# Designing a helical minibinder against a Mor family transcription activator

## The target and its site

The target is a Mor transcription activator family protein from Desulfovibrio, possibly a single domain of it. Proteins of this family bind DNA and switch on transcription.

Target sequence: MYVSAAELNQVLGDFSARALLDKYGGARVYVPERPYTGHELEKLLGMHALAALCGEYGGMKIDLPRDAPVQVKKKNIIALLQQGESLCKIAMTLGVTRRYVQVVKASMRPQKTRQLKLF

The binder is an 89-residue minibinder built from helices, and every candidate below descends from this one.

Starting design: NKVEEYLKKGLEYANKAERIYKKDGKNAKEAMRYLKEALNYFRKGRNLAKERGDEKNLKKYEEAMKRFRRLMRKVSKRIDELEEEEKKQ

Modelled complex:
Amino acid sequence: MYVSAAELNQVLGDFSARALLDKYGGARVYVPERPYTGHELEKLLGMHALAALCGEYGGMKIDLPRDAPVQVKKKNIIALLQQGESLCKIAMTLGVTRRYVQVVKASMRPQKTRQLKLF
Amino acid sequence: NKVEEYLKKGLEYANKAERIYKKDGKNAKEAMRYLKEALNYFRKGRNLAKERGDEKNLKKYEEAMKRFRRLMRKVSKRIDELEEEEKKQ
Repeated sequence: MYVSAAELNQVLGDFSARALLDKYGGARVYVPERPYTGHELEKLLGMHALAALCGEYGGMKIDLPRDAPVQVKKKNIIALLQQGESLCKIAMTLGVTRRYVQVVKASMRPQKTRQLKLF
Repeated sequence: NKVEEYLKKGLEYANKAERIYKKDGKNAKEAMRYLKEALNYFRKGRNLAKERGDEKNLKKYEEAMKRFRRLMRKVSKRIDELEEEEKKQ
């Protein structure tokens, strides 16, 4: 069953939905019928967010989106990086992890030192 | 009043989804689309009822959401079954 990013934001809140999509975006995930300590999703999201996920989708396989709201934030991250903003400030300003900002920065860096061949 | 409006809209979509699914289980994907719309309205109304301390409507939302989450689980399993049948062809 497909679940949109907007639906995840309403169920989990923006922070937990981002964490889930950052790790499992585009994947099919089984949601346990009841939350429990030690589950991979508990370790990722915390018990409160896992309980919310189980309440909505417990016992179902859900297909997670390819990070559509994060694509908008990725565009904004790129713009701020090009302006010379620090990783820490970008993370705080946009409500994303510093690690995610680093991943975005790495994905754009080769453009400066390696020419893209159009052939 | 938005609390009651969202409940009405949610029930409208949820009842439509239930009718579609009961008519023919092959329509499970269409039924799921309406169920998701319904649950989106229920979440909005529940959150608003919580914000306003509207305990009566909050209870109505929790009951509706419990019922239609059970239906969503059934419809989801039916979708999985239909997809598996298509693979065997």

The site combines several pieces of the target. The N-terminal loop supplies M1, Y2 and V3, and the helix after it supplies A6, E7, Q10 and V11. A second helix brings C54, G55, E56 and Y57, which run through G58 into a strand with G59, M60 and K61. K89 and M92 come from a helix further along. So the surface offers two acidic side chains (E7 and E56), greasy methionines, and some exposed backbone.

The starting design meets it with helices 2 and 3. On helix 2, the binder's M32 and K36 sit against M1. K36 also pairs with E7 and hydrogen-bonds to the backbone of Y2, while R43 forms salt bridges with E7 and E56. On helix 3, R69 pairs with E56, M72 touches M1 and M60, R73 and S76 both lie on M60, and D80 and E83 pair with the target's R28.

Nothing here has been measured in a lab: the structures are computed, and each effect is called from how well a prediction model rates the interface.

## Helices 2 and 3 over the N-terminal loop and the M60 strand

The first candidate is K44R, on helix 2. Its affinity for the target is estimated to be close to that of the best design so far, which therefore stays as it is. Neither K44 nor R44 makes a steady contact with the target. The replacement also keeps the positive charge, so a flat result is probably what a swap this mild should give.

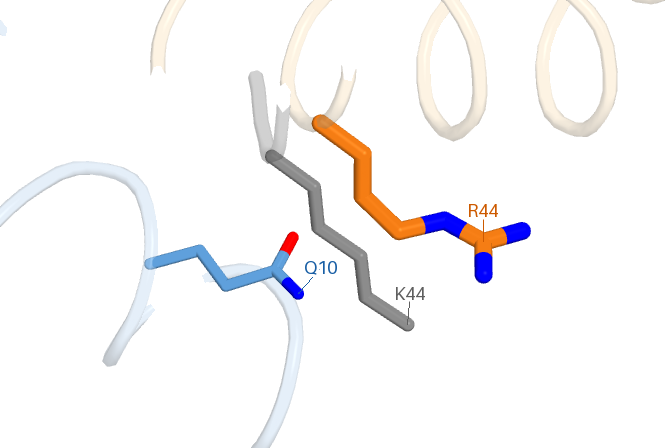
Close-up of K44R near the target's Q10, with the old side chain in gray, the new one in orange and the target's residues in blue. The close-ups each come from a single predicted structure, whose polar contacts are dashed; the description keeps to bonds found in a majority of the models.

Next is S76Y, on helix 3: predicted affinity, gain. It becomes the best design so far. S76 is a small side chain resting on M60. Y76 covers both M1 and M60 and adds a hydrogen bond to the backbone of K61. Elsewhere in the model, R43 picks up contact with Q10, while M72 lets go of M1 and the D80 and E83 salt bridges to R28 disappear. The likely reason for the gain is that a large aromatic ring covers more of the methionine surface than serine can.

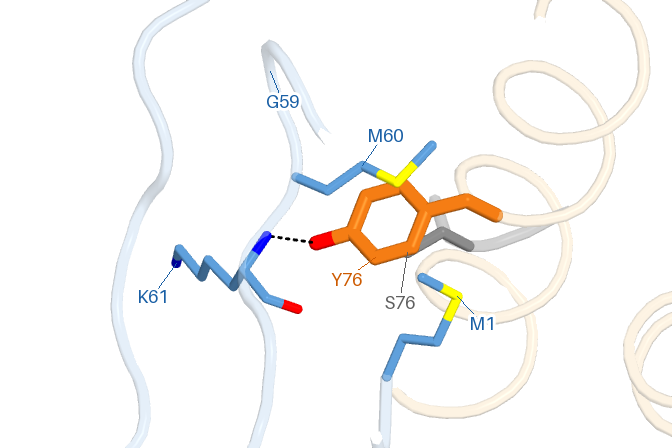
Close-up of S76Y with the target's M1, G59, M60 and K61.

K36I goes back to helix 2. Predicted effect on target engagement: strongly reduced relative to the best design so far, so it is dropped. K36 pairs with E7 and hydrogen-bonds to the backbone of Y2. With I36 the model no longer settles on a dependable way for the two proteins to dock. Isoleucine has no charge to offer E7, which probably accounts for much of the fall.

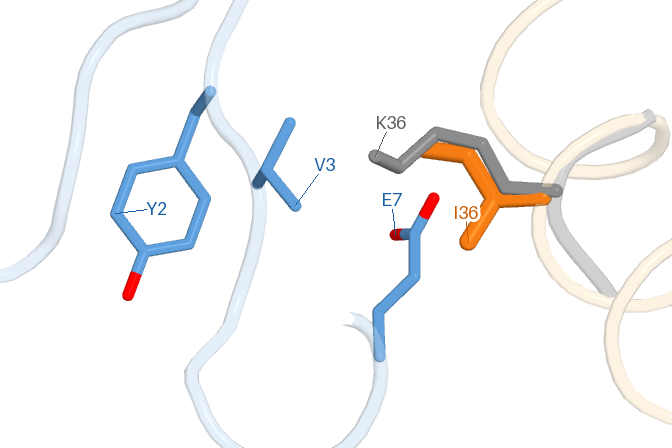
Close-up of K36I, the variant laid onto the earlier design's pose, with the target's Y2, V3 and E7.

L39V is also on helix 2. Scored by the model, its verdict is a large predicted loss, and it is not carried forward. L39 only grazes E56, and with V39 the docked arrangement becomes unreliable. The contacts don't explain this one: valine is only a little smaller than leucine, and there was little contact to lose.

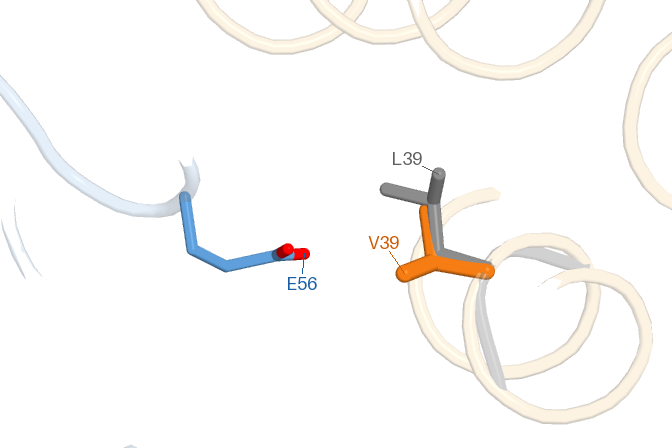
Close-up of L39V, the variant laid onto the earlier design's pose, with the target's E56.

## Helix 3 from M60 to the 54–58 turn

M72A trims a side chain on helix 3. The predicted consequence is preserved binding, about level with the best design so far, which stays in place. M72 rests on M60, and A72 keeps only a trace of that contact. Alanine is much smaller, so the flat result suggests that the methionine's contact contributes little in this version of the design.

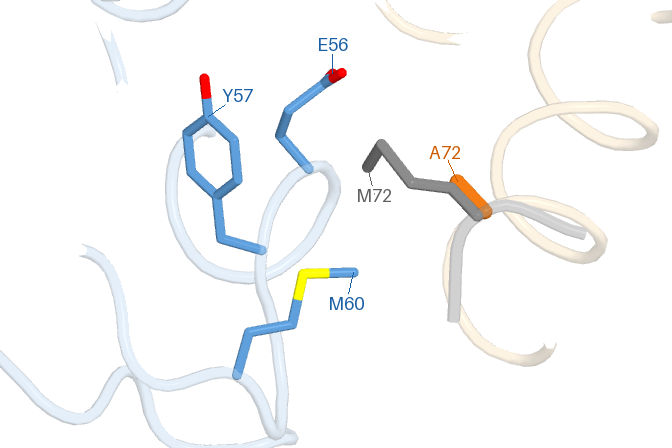
Close-up of M72A with the target's E56, Y57 and M60.

R73G comes one position along. Its affinity is estimated to be far lower than that of the best design so far, and it goes no further. R73 lies against M60 and hydrogen-bonds to the backbone of G55 and G58. Glycine has no side chain to do either job, and the model loses its confident pose. The missing side chain is the probable cause.

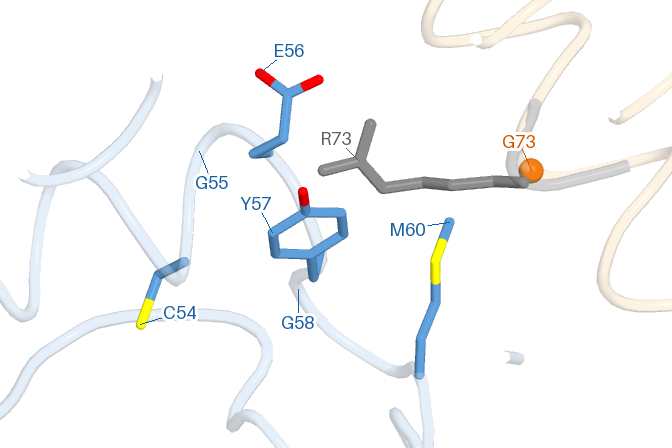
Close-up of R73G, the variant laid onto the earlier design's pose, with the target's C54, G55, E56, Y57, G58 and M60.

## Helix 2 along E7 and Q10

K36T revisits the lysine on helix 2: predicted affinity, large loss. The best design so far is unchanged. As before, K36 starts out paired with E7 and hydrogen-bonded to the backbone of Y2, and T36 leaves the model without a trustworthy interface. Threonine is polar where isoleucine is greasy, yet both fail. What they share is the lack of a positive charge, which points to the pairing with E7 as something this position needs.

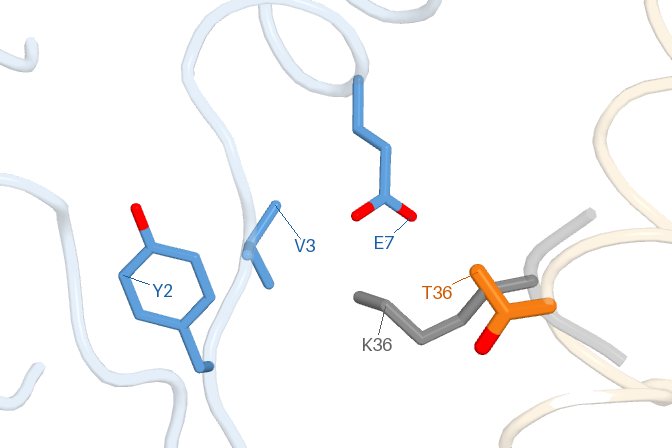
Close-up of K36T with the target's Y2, V3 and E7.

N40F sits one helical turn further along. Predicted effect on target engagement: improved relative to the best design so far, and it takes over that role. N40 touches Q10. F40 reaches A6 as well as Q10, and the binder's own backbone at this position now hydrogen-bonds to Q10. The larger, greasier ring probably helps by covering more of the target's first helix.

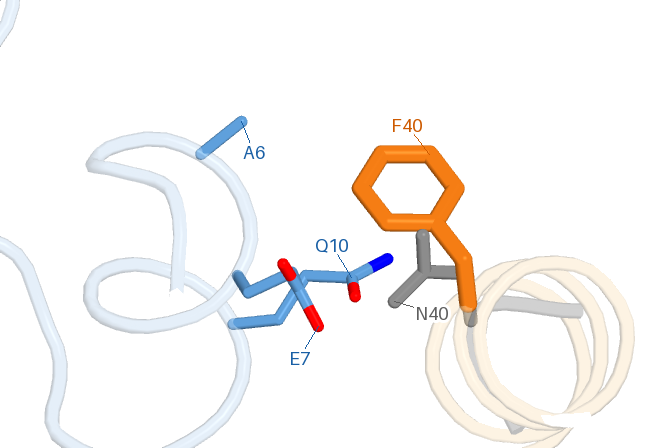
Close-up of N40F with the target's A6, E7 and Q10.

N1S is at the binder's very first residue, in a loop. Scored by the model, its predicted verdict is neutral, so the best design so far stays as it is. Neither N1 nor S1 has a steady contact with the target. The salt bridge between R43 and E7 is missing from this candidate's model, but the ranking hardly moves. Swapping one small polar residue for another, away from the interface, would be expected to matter little.

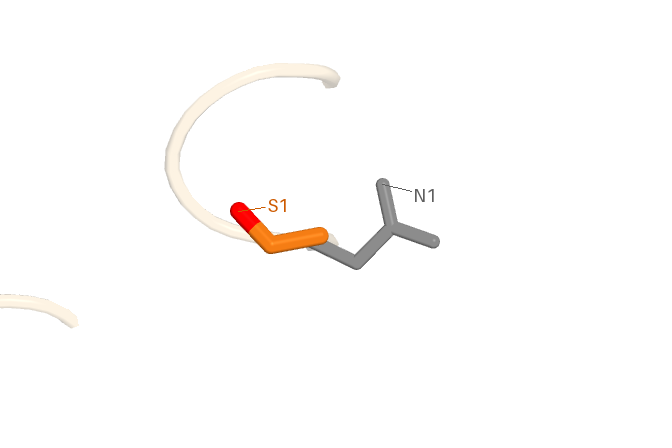
Close-up of N1S, where no target residue is close enough to be drawn.

R73E returns to the arginine on helix 3. The predicted consequence is strongly weakened binding, and the replacement is discarded. R73 lies on M60 and hydrogen-bonds to the backbone of G58, and with E73 no convincing pose survives. Glutamate is shorter and carries the opposite charge. Since glycine fails here too, the simplest inference is that the arginine side chain itself is needed.

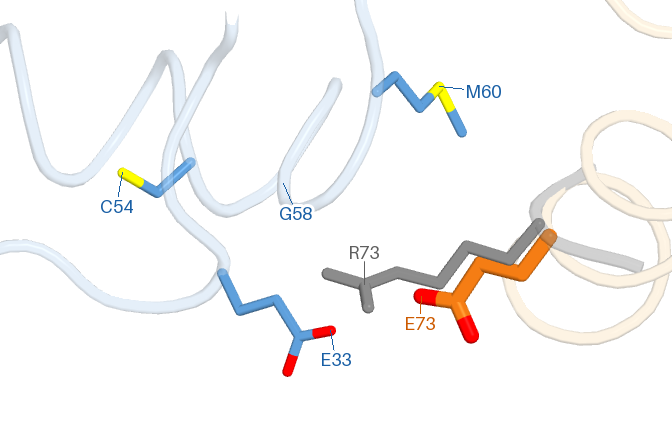
Close-up of R73E, the variant laid onto the earlier design's pose, with the target's E33, C54, G58 and M60.

K50F is near the far end of helix 2. Its affinity is estimated to be far lower than that of the best design so far, which is kept. K50 has no steady contact with the target, yet with F50 the predicted complex falls apart. The contacts give no reason for so large an effect.

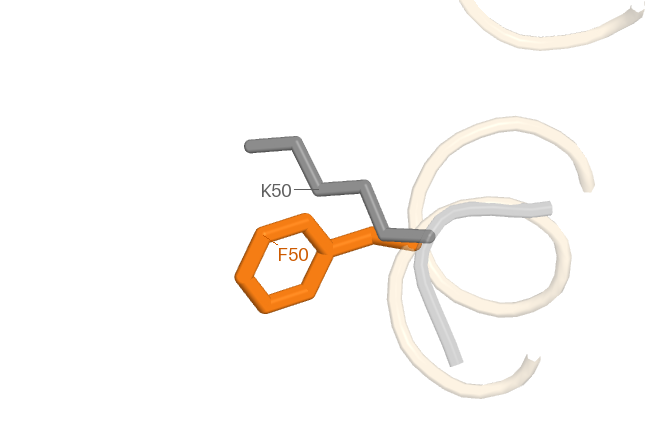
Close-up of K50F, the variant laid onto the earlier design's pose, where no target residue is close enough to be drawn.

## R43, between E7 and E56

R43Q replaces the arginine in the middle of helix 2: predicted affinity, large loss. It is not kept. R43 forms salt bridges with both E7 and E56, hydrogen-bonds to Q10, and lies against Q10 and V11. With Q43 the model can't place the binder with confidence. Glutamine is polar but uncharged, so losing the charge between two acids is the likely problem.

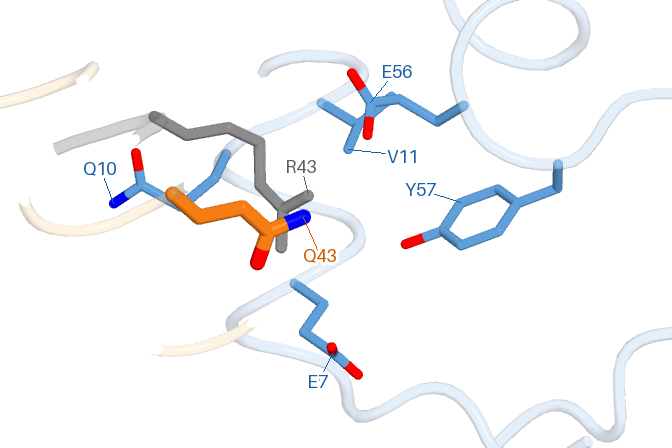
Close-up of R43Q with the target's E7, Q10, V11, E56 and Y57.

R43M/Y76I changes helix 2 and helix 3 together. Predicted effect on target engagement: strongly reduced relative to the best design so far, which stands. R43 has the contacts just described, while Y76 covers M1 and M60 and hydrogen-bonds to the backbone of K61. Neither M43 nor I76 ends up in a reliable pose. Methionine, like glutamine, can't pair with the acids, which probably contributes, but the pair was tried only together and the share of Y76I is unknown.

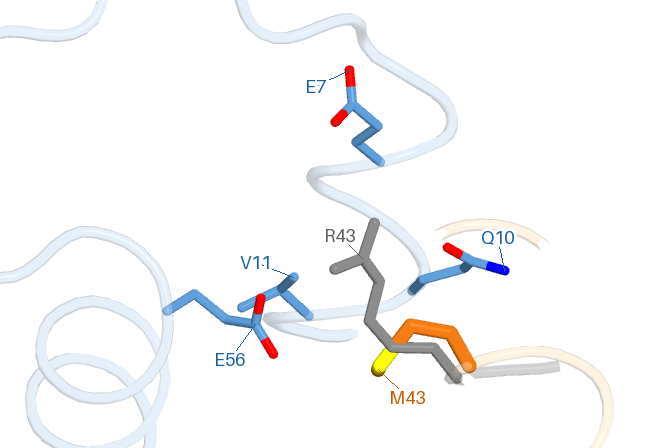
Close-up of R43M, the variant laid onto the earlier design's pose, with the target's E7, Q10, V11 and E56.

Y13L/K44T joins a replacement on helix 1 to one on helix 2. Scored by the model, its verdict is a predicted gain, and it becomes the best design so far. Neither Y13 nor L13 has a steady contact with the target. K44 merely brushes Q10, whereas T44 hydrogen-bonds to it, and F40 now also touches E7. The new contact at T44 may help, but neither replacement was tried alone, so the gain belongs to the pair.

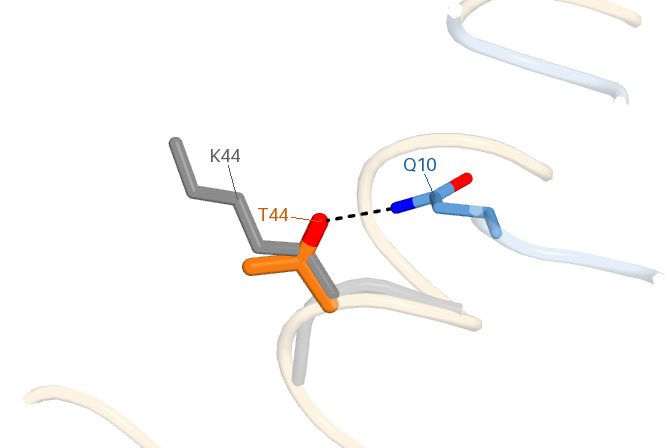
Close-up of K44T with the target's Q10.

## Helix 3 again, and the arginines

M72L puts a different greasy side chain on helix 3. The predicted consequence is strengthened binding, and it is carried forward as the best design so far. M72 touches Y57 and M60, while L72 gives up Y57 and gains M1, keeping M60. The gain may come from greasy contact shared across both target methionines.

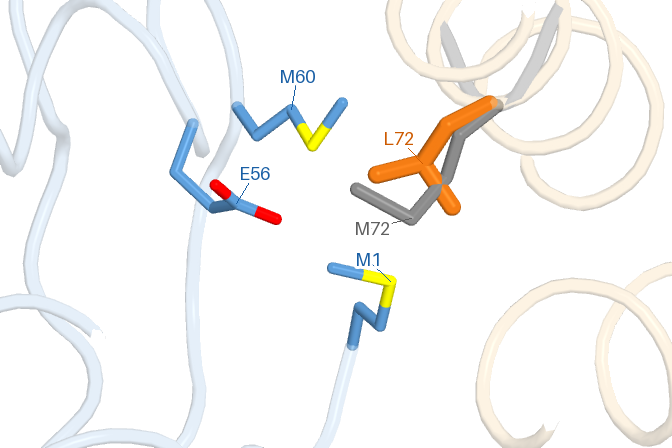
Close-up of M72L, the old binder laid onto the new pose, with the target's M1, E56 and M60.

Y6I/R43Q pairs a helix 1 replacement with the glutamine already seen at position 43. Its affinity is estimated to be far lower than that of the best design so far, so both are dropped. Y6 has no steady contact with the target, while R43 holds E7, E56, Q10 and V11 as before. No dependable pose remains. R43Q alone gave a similarly large fall in an earlier background, so it could account for this one, and Y6I can't be judged.

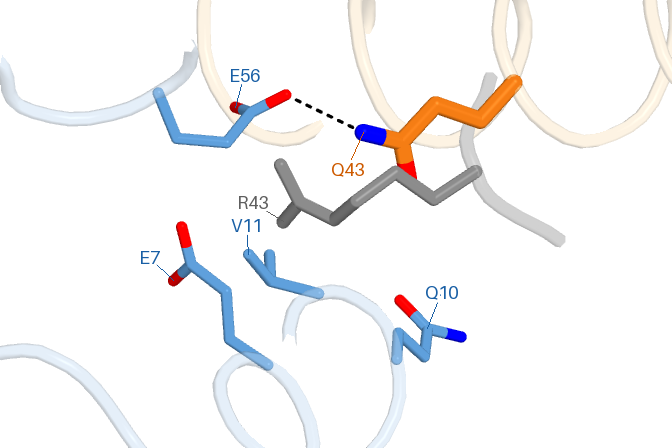
Close-up of R43Q with the target's E7, Q10, V11 and E56.

R69E is on helix 3: predicted affinity, large loss. The best design so far is retained. R69 lies against E56 and forms a salt bridge with it. E69 puts a negative charge where a positive one had paired with an acid, and the modelled interface is no longer credible. Repulsion between like charges is the probable reason.

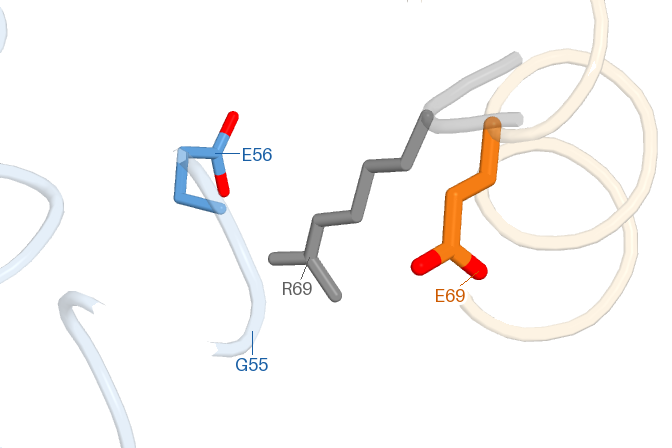
Close-up of R69E, the variant laid onto the earlier design's pose, with the target's G55 and E56.

## The final design

The best design overall is the one that adopted M72L. It carries S76Y, N40F, Y13L, K44T and M72L, and is predicted to bind far better than the starting design.

Final design: NKVEEYLKKGLELANKAERIYKKDGKNAKEAMRYLKEALFYFRTGRNLAKERGDEKNLKKYEEAMKRFRRLLRKVYKRIDELEEEEKKQ

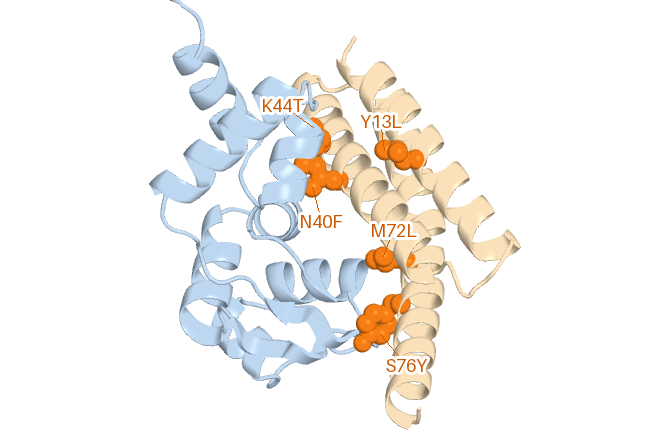
The whole final complex, with the target in pale blue, the binder in pale orange, and the side chains that differ from the start as orange spheres.

## What this target wants from a binder

The predictions favor positive charge facing the target's two acids. K36 pairs with E7, R69 with E56, and R43 with both. Uncharged replacements at K36 and R43 lose heavily, as does the reversed charge at R69. R73 also belongs on the list of residues to keep, though for its contact with M60 and its hydrogen bonds to the backbone of C54, G55 and G58. Neither glycine nor glutamate can stand in for it.

Around those charges, the predictions favor greasy bulk. Position 76 gains from tyrosine over M1 and M60, and position 40 from phenylalanine, which in the final model touches A6, E7, Q10 and M92. Position 72 tolerates alanine but does better with leucine. M32 rests on M1 throughout, though no replacement tests it.

Position 44 is more forgiving: arginine changes little, and threonine appears in a winning pair whose credit can't be divided. The salt bridges from D80 and E83 to R28 seem dispensable, since they vanish in the same step that brings a gain.

What to avoid is removing or reversing the charges at 36, 43 and 69, or replacing R73. L39 and K50 are also best left alone, even though their contacts don't show why.